# Fitting a nanobody to the glucose-specific EIIA component

A methionine in a surface loop marks this binding site, with a second methionine beside it and phenylalanines nearby. The target is the glucose-specific EIIA component of the PTS sugar uptake system from Bacillales, and the binder is a nanobody of 113 residues. All structures and effects on binding here are computed, not measured, and reflect a model's judgement of the interface.

Target sequence: MFKKLFGLDKKAKNEAASPQEELIYAPLNGTLVDIEDVPDPTFAQKMMGDGFAIDPRDGHVVAPVAGEIVQVFPTKHAVGIKTPGGAELLIHIGLETVNMKGEGFTAHVKEGDKVNVGDALVDFDLELVKEKAESTVTPVVVTNIDQLAVFEKQAATETKAGETSLVTIKVQG

Starting nanobody: QVQLVESGGGLVQPGRSLRLSCAASGYEFTFQVMAWYRQAPGKQRELVASISRGGRTLYADSVKGRFTISRDNGKNTVYLQMNSLKPEDTAVYYCNVGIYEYWGQGTQVTVSS

A model of the two together, with the target as the first chain:
């Protein structure tokens, strides 16, 4: 007879894991802008995903999440981050800032770097962006939004970099 | 390296159709949104249509109902079906990926009787 008998209840490794929810913090000091109000249809109509934007008060961009830097764009105006839970974020500094060809942008990270919330990513010259770009408004989007089980935005008016929690996310397993 | 190869342009009579394609190669993150832009002589480059990996689309008002953008995510290829072509559609059409970072060489579309 093949049947295996279990006379004892052996519970060694069936502990429930904590939920894998992750928080997205503001990457900039500034004023929160709804993604729909971004003056660029690609972002406002959620082509790149869903999220928020910030009208920055200064040029100090910090990591909004813990994770791995998956891309620093050649002109340093945009940074991609993948979280431990599998969410993919894009921070796009200003609008049409690719046309500045890197002028005024200094990256503090490179592809493959691990970051924690609040770590420096990019410093940019806010006054130069105001002068040369279409807008300073800086979208922050989850690009793989269709893979999320949780996507809950919090209300805010002003943001503090690395401190203001703006979105709760969880990637669907 | 990101590479973009456009094809499908040409000379056609008003009312006819063309289908453009753009095959992209490079890093997967770069192709979240793929787009077609156009530039007529003496004009600024303008968006024609864009499509996300998930299938969300955006069209310029001047082409709605006549043009259809589509993509094959397995091949990282974007298409533009251009129906009911008009002389004002005459332009060089450019493929774009990477949030305006990467552009193709362009393909000429000429609509003339």

Numbering runs sequentially along each chain and follows no antibody scheme. Every mutation is in the binder, and each round is built on and compared with the running best.

## CDR1 and the centre of CDR3

Round 1. Is isoleucine in place of Phe29, in CDR1, an upgrade?

Prediction: No, a downgrade. Phe29 rests against the target's Gly80 and Leu90, whereas isoleucine finds no lasting partner, perhaps because it branches too close to the backbone to reach. The binder's Arg53 gains a salt bridge to target Glu88, but its Gln32 leaves target Met48.

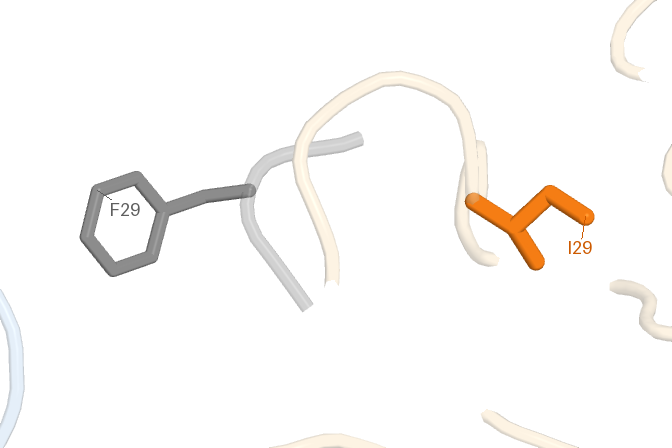
Isoleucine (orange) in place of Phe29 (gray), with the old binder laid onto the new pose and no target residue (blue in other close-ups) near enough to draw. Dashes in these pictures mark polar contacts in a single prediction; some don't hold up in repeat predictions, and the text doesn't count them.

Round 2. True or false: leucine in place of Ile99, in CDR3, would impair recognition of the target?

Prediction: False; modelled recognition stays steady. Both side chains lie against the target's Phe43, Met48 and His92, and leucine adds Thr42. This largely nonpolar patch seems to accept either shape. The starting design remains the running best.

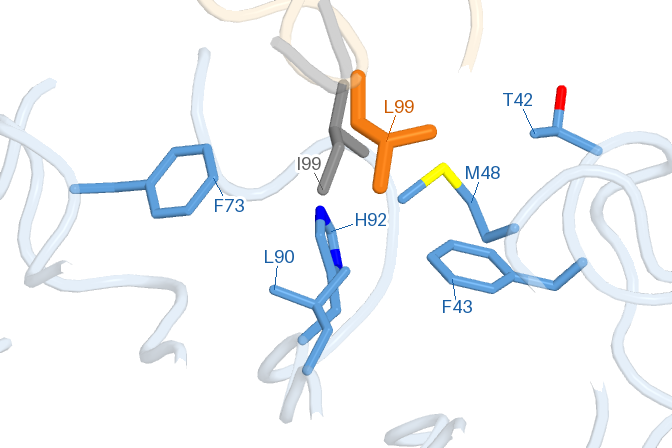
Leucine in place of Ile99, with target Thr42, Phe43, Met48 and His92.

Round 3. What is the call on leucine in place of both Phe29 and Ile99: keep, cut or indifferent?

Prediction: Indifferent; computed binding is flat. Position 29 trades the target's Gly80 and Leu90 for Thr143, while Leu99 keeps isoleucine's partners. The salt bridge between binder Arg53 and target Glu88 appears again.

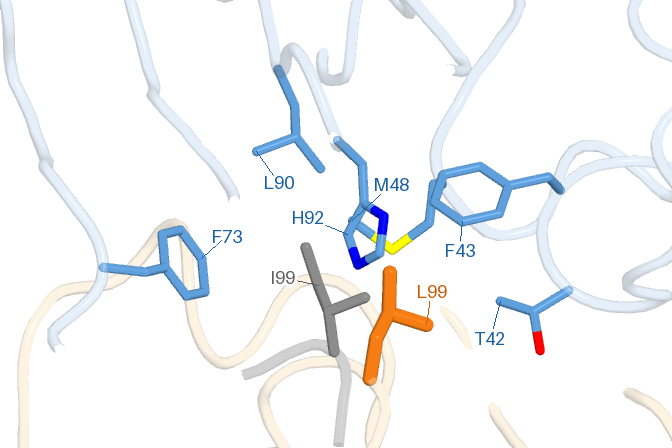
Leucine in place of Ile99, with target Phe43, Met48, Phe73 and His92.

Round 4. With leucine in place of Phe29 and glycine in place of Tyr100, does the binder hold the target more tightly?

Prediction: Seemingly yes, and both mutations join the running best. Leu29 meets the target's Gln71 and Thr143 instead of Gly80 and Leu90. In CDR3, glycine gives up tyrosine's hydrogen bond to target Asp40 and only grazes target Val98. Shedding the ring may let the loop settle, but neither mutation is tested alone.

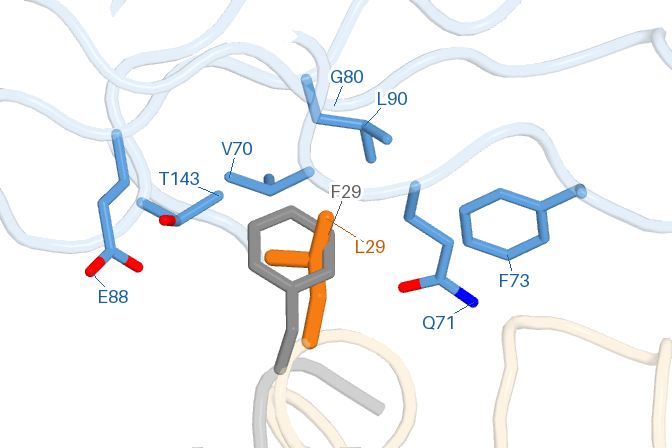
Leucine in place of Phe29, with target Gln71, Gly80, Leu90 and Thr143.

## The flanks of the site

Round 5. How does histidine in place of Tyr27, in CDR1, affect affinity?

Prediction: No discernible effect is expected. Tyrosine has no consistent partner at this stage. Histidine touches the target's Val70 and Gln71, hydrogen bonding to Gln71 and to the Val70 backbone. These bonds may simply replace bonds to water, and Tyr27 stays.

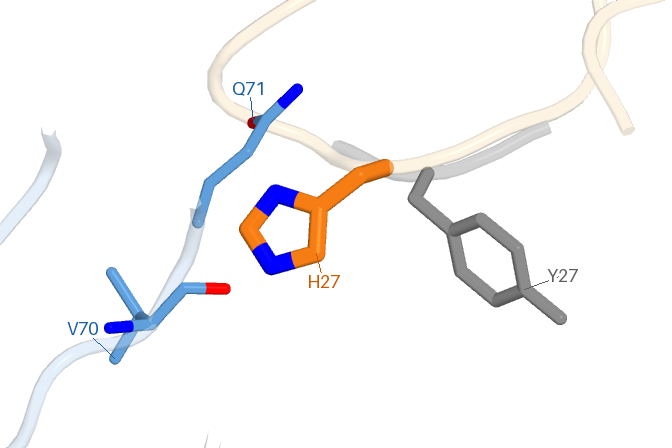
Histidine in place of Tyr27, with target Val70 and Gln71.

Round 6. Is valine in place of Tyr102, in CDR3, an upgrade?

Prediction: No, a large downgrade. Tyrosine lies against target Pro74, while valine makes no stable contact. The binder's Glu101 also loses its hold on the target's Pro74 and Thr75. Aromatic rings stack well on proline, and this one may steady its neighbour too.

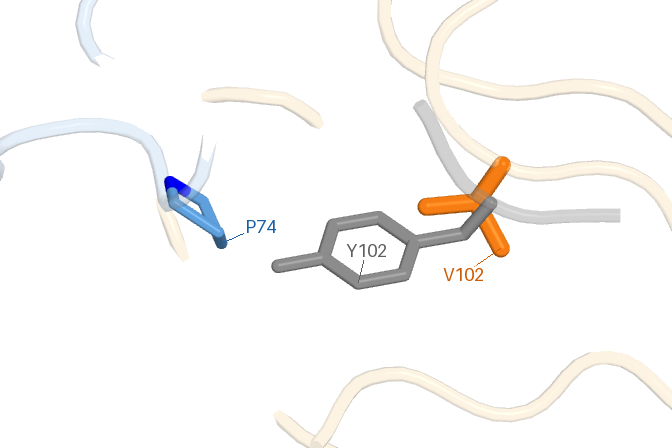
Valine in place of Tyr102, with target Pro74.

## Around the target's methionines

Round 7. True or false: alanine in place of both Ser50 and Ser52, in CDR2, would impair recognition?

Prediction: True, modelled recognition suffers. Before and after, position 50 brushes target Met47 and position 52 sits against it. The contacts do not explain the decline.

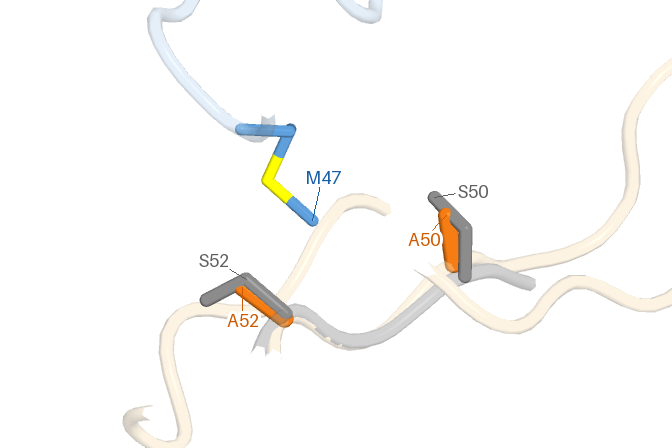
Alanine in place of Ser50 and Ser52, with target Met47.

Round 8. Keep, cut or indifferent: tryptophan in place of Gly98, in CDR3?

Prediction: Cut; computed binding worsens. Glycine only skims target Phe73, whereas tryptophan covers the target's Thr42, Phe43 and Met48 and hydrogen bonds to Thr42. However, binder Ile99 shifts from target Phe43 to Phe73, Leu90 and His92, and the binder's Leu58 and Glu101 lose contacts. The bulky ring may crowd its neighbours.

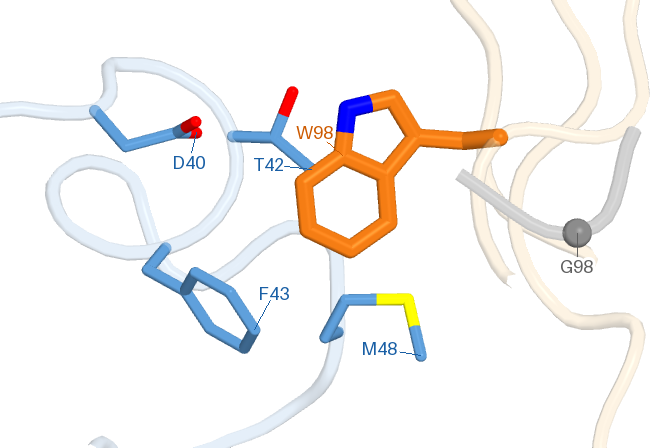
Tryptophan in place of Gly98, with target Asp40, Thr42, Phe43 and Met48 and the old binder laid onto the new pose.

Round 9. With valine in place of Thr30, in CDR1, and arginine in place of Ser50, does the binder hold on more tightly?

Prediction: Seemingly not; its modelled grip loosens. Valine meets target Gln71 more fully than threonine does, and arginine exchanges a faint touch on target Met47 for a hydrogen bond to Thr42. Meanwhile, binder Ile99 leaves target Phe43, and binder Glu101 leaves target Pro74 and Thr75. Either mutation could be responsible.

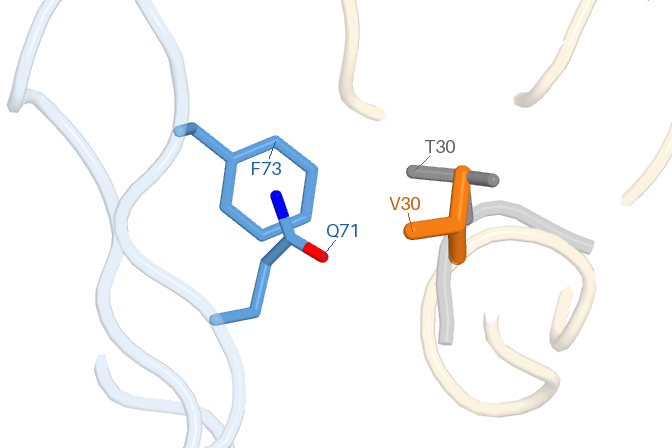
Valine in place of Thr30, with target Gln71 and Phe73.

## Across the three binding loops

Round 10. What does aspartate in place of Leu29 do to affinity?

Prediction: Expected affinity decreases. Leucine's contacts with the target's Gln71 and Thr143 vanish, and the new negative charge sits near target Glu88. Lost packing and repulsion probably both contribute.

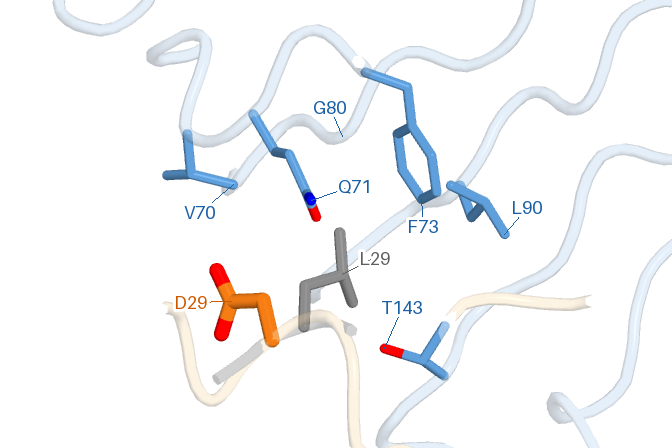
Aspartate in place of Leu29, with target Gln71, Phe73, Leu90 and Thr143.

Round 11. Is isoleucine in place of Arg56, in CDR2, together with phenylalanine in place of Gly98, an upgrade?

Prediction: No, more of a sidegrade, so neither is kept. Isoleucine touches target Met47, as arginine does. Phenylalanine reaches the target's Thr42, Phe43 and Met48, but binder Ile99 loses Phe43 and binder Glu101 loses target Pro74 and Thr75. Gains and losses may cancel.

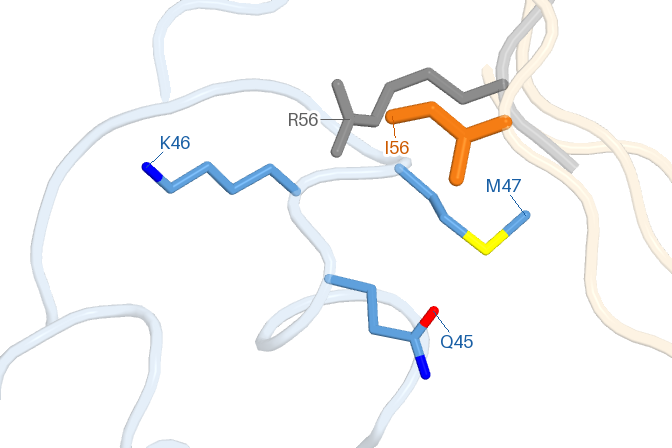
Isoleucine in place of Arg56, with target Gln45, Lys46 and Met47.

Round 12. True or false: leucine in place of Ile99, with tryptophan in place of Tyr102, would impair recognition?

Prediction: False; modelled recognition improves, and both mutations enter the running best. Leu99 retains the target's Phe43 and Met48, while the broader ring at 102 extends from target Pro74 to Gln71 and Phe73. Since leucine is neutral in round 2, tryptophan is the likelier cause, though it is not tested alone.

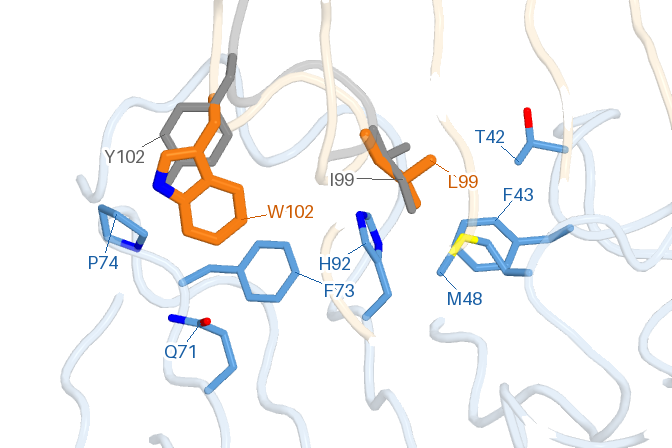
Leucine in place of Ile99 and tryptophan in place of Tyr102, with target Phe43, Met48, Gln71, Phe73 and Pro74.

Round 13. What is the call on leucine in place of Ile51 and valine in place of Ser52, both in CDR2: keep, cut or indifferent?

Prediction: Cut; computed binding worsens sharply. In the running best, Ser52 lies against target Met47 and Ile51 hardly reaches it. The variant cannot be placed reliably on the target, so its contacts are unknown. Altered branching might distort CDR2.

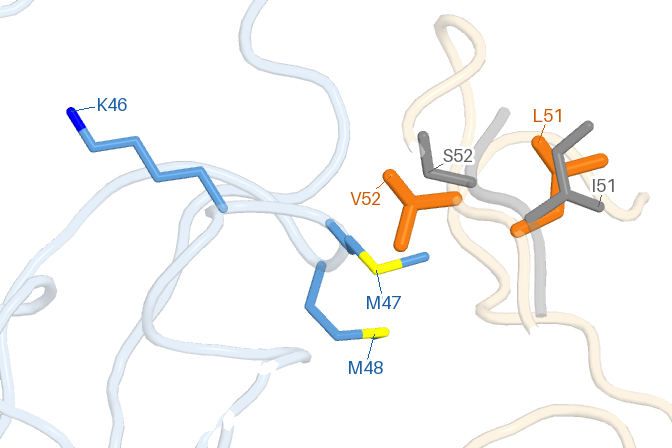
Leucine in place of Ile51 and valine in place of Ser52, laid onto the earlier pose, with target Lys46, Met47 and Met48.

Round 14. Does the variant with methionine in place of Phe31, in CDR1, grip the target more tightly?

Prediction: Seemingly yes, and it becomes the running best. Neither side chain keeps a contact with the target, so direct interactions offer no explanation. An effect on the shape of CDR1 is possible.

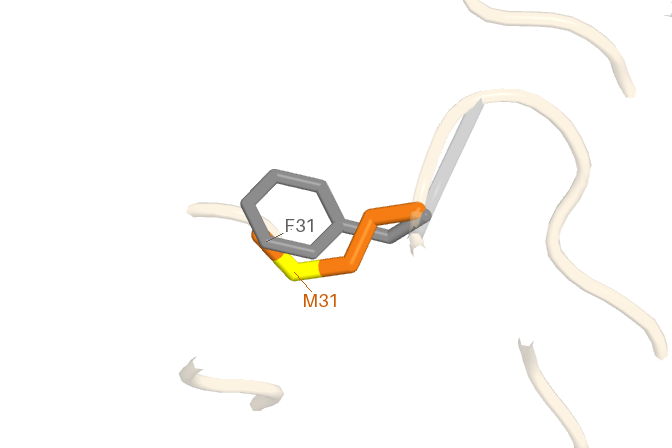
Methionine in place of Phe31, with no target residue near enough to draw.

Round 15. How does affinity respond to methionine in place of Ser52 and leucine in place of Trp102?

Prediction: Expected affinity falls steeply. The pair replaces a small residue against target Met47 and removes the ring spanning target Gln71, Phe73 and Pro74. No trustworthy arrangement of the complex emerges. Crowding at 52 and lost coverage at 102 are both plausible causes.

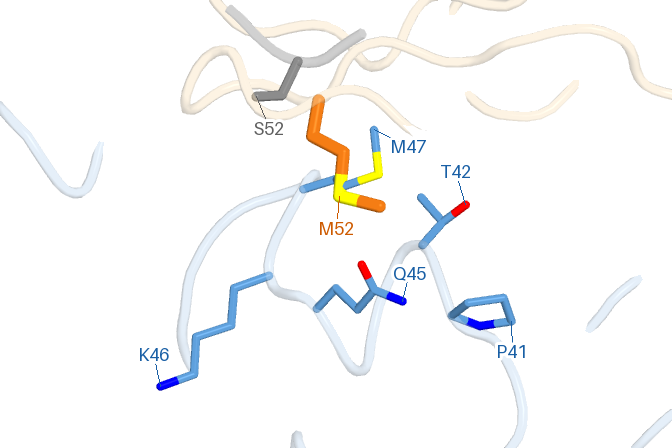
Methionine in place of Ser52, laid onto the earlier pose, with target Pro41, Thr42, Gln45, Lys46 and Met47.

## Near the target's Thr75 and Val98

Round 16. Is aspartate in place of Leu29, with proline in place of Glu101 in CDR3, an upgrade?

Prediction: No, a severe downgrade. Leu29 by now touches the target's Phe73, Leu90 and Thr143; aspartate forfeits these and approaches the target's like-charged Glu88. Proline preserves glutamate's packing but loses its hydrogen bonds to target Thr75. Aspartate is already harmful in round 10, so proline's share is uncertain.

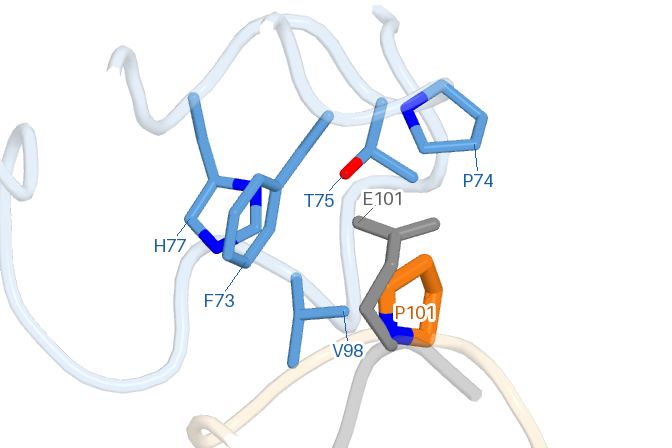
Proline in place of Glu101, with target Phe73, Pro74, Thr75 and Val98.

Round 17. True or false: histidine in place of Gly100 would impair recognition?

Prediction: True, modelled recognition weakens. Glycine only grazes target Val98, while histidine forms a hydrogen bond to target Glu96. That new contact does not account for a decline; the loop may benefit from glycine's small size or backbone freedom.

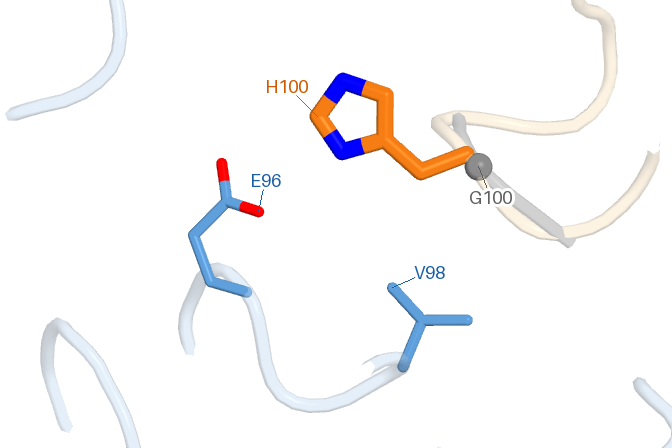
Histidine in place of Gly100, with target Glu96 and Val98.

Round 18. Keep, cut or indifferent: glutamine in place of both Leu58, in CDR2, and Glu101?

Prediction: Cut; computed binding is far worse. Gln58 keeps target Met47 but loses Pro41. Gln101 leaves the target's Pro74 and Thr75 and hydrogen bonds to His77 instead. Binder Tyr27 also loses the contacts it has acquired with target Val70 and Glu88. The damage cannot be assigned to either mutation alone.

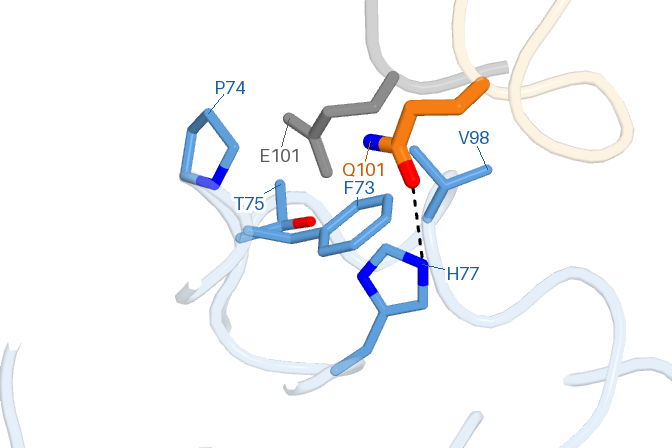
Glutamine in place of Glu101, with target Phe73, Pro74, Thr75, His77 and Val98.

## The whole interface

The overall best design comes from round 14. It carries leucine in place of Phe29 and Ile99, methionine in place of Phe31, glycine in place of Tyr100 and tryptophan in place of Tyr102. It is predicted to bind far better than the start, with a confidently modelled interface.

Final nanobody: QVQLVESGGGLVQPGRSLRLSCAASGYELTMQVMAWYRQAPGKQRELVASISRGGRTLYADSVKGRFTISRDNGKNTVYLQMNSLKPEDTAVYYCNVGLGEWWGQGTQVTVSS

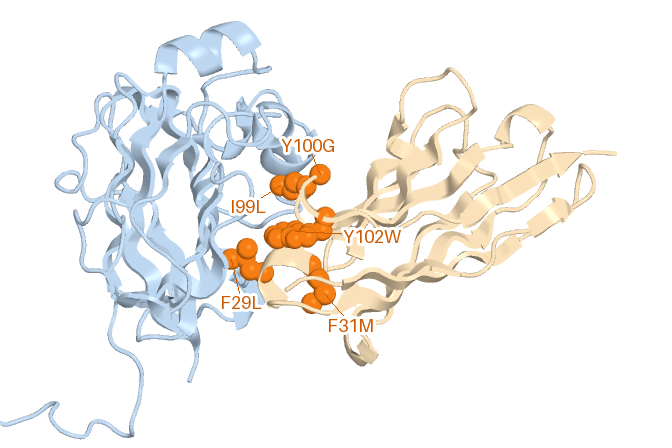
The final complex, with the target pale blue, the binder pale orange and side chains that differ from the start as orange spheres.

The predictions favor a binder whose CDR3 covers the target's nonpolar surface. Leucine or isoleucine at 99 suits target Phe43 and Met48, and an aromatic ring at 102, probably best as tryptophan, suits target Pro74 and its neighbours. Between them, the preferred residues are glycine at 100 and glutamate at 101, which hydrogen bonds to target Thr75.

In CDR1, they favor leucine at 29, against target Phe73, Leu90 and Thr143, and methionine at 31, whose benefit appears indirect. In CDR2, they favor retaining Ser52 and Leu58 beside target Met47, although these are only ever changed along with another residue.

The predictions argue against isoleucine or aspartate at binder position 29, tryptophan at 98, histidine at 100 and loss of the ring at 102. Extra hydrogen bonds are no guarantee of progress: those added at binder positions 27, 98 and 100 bring no predicted gain.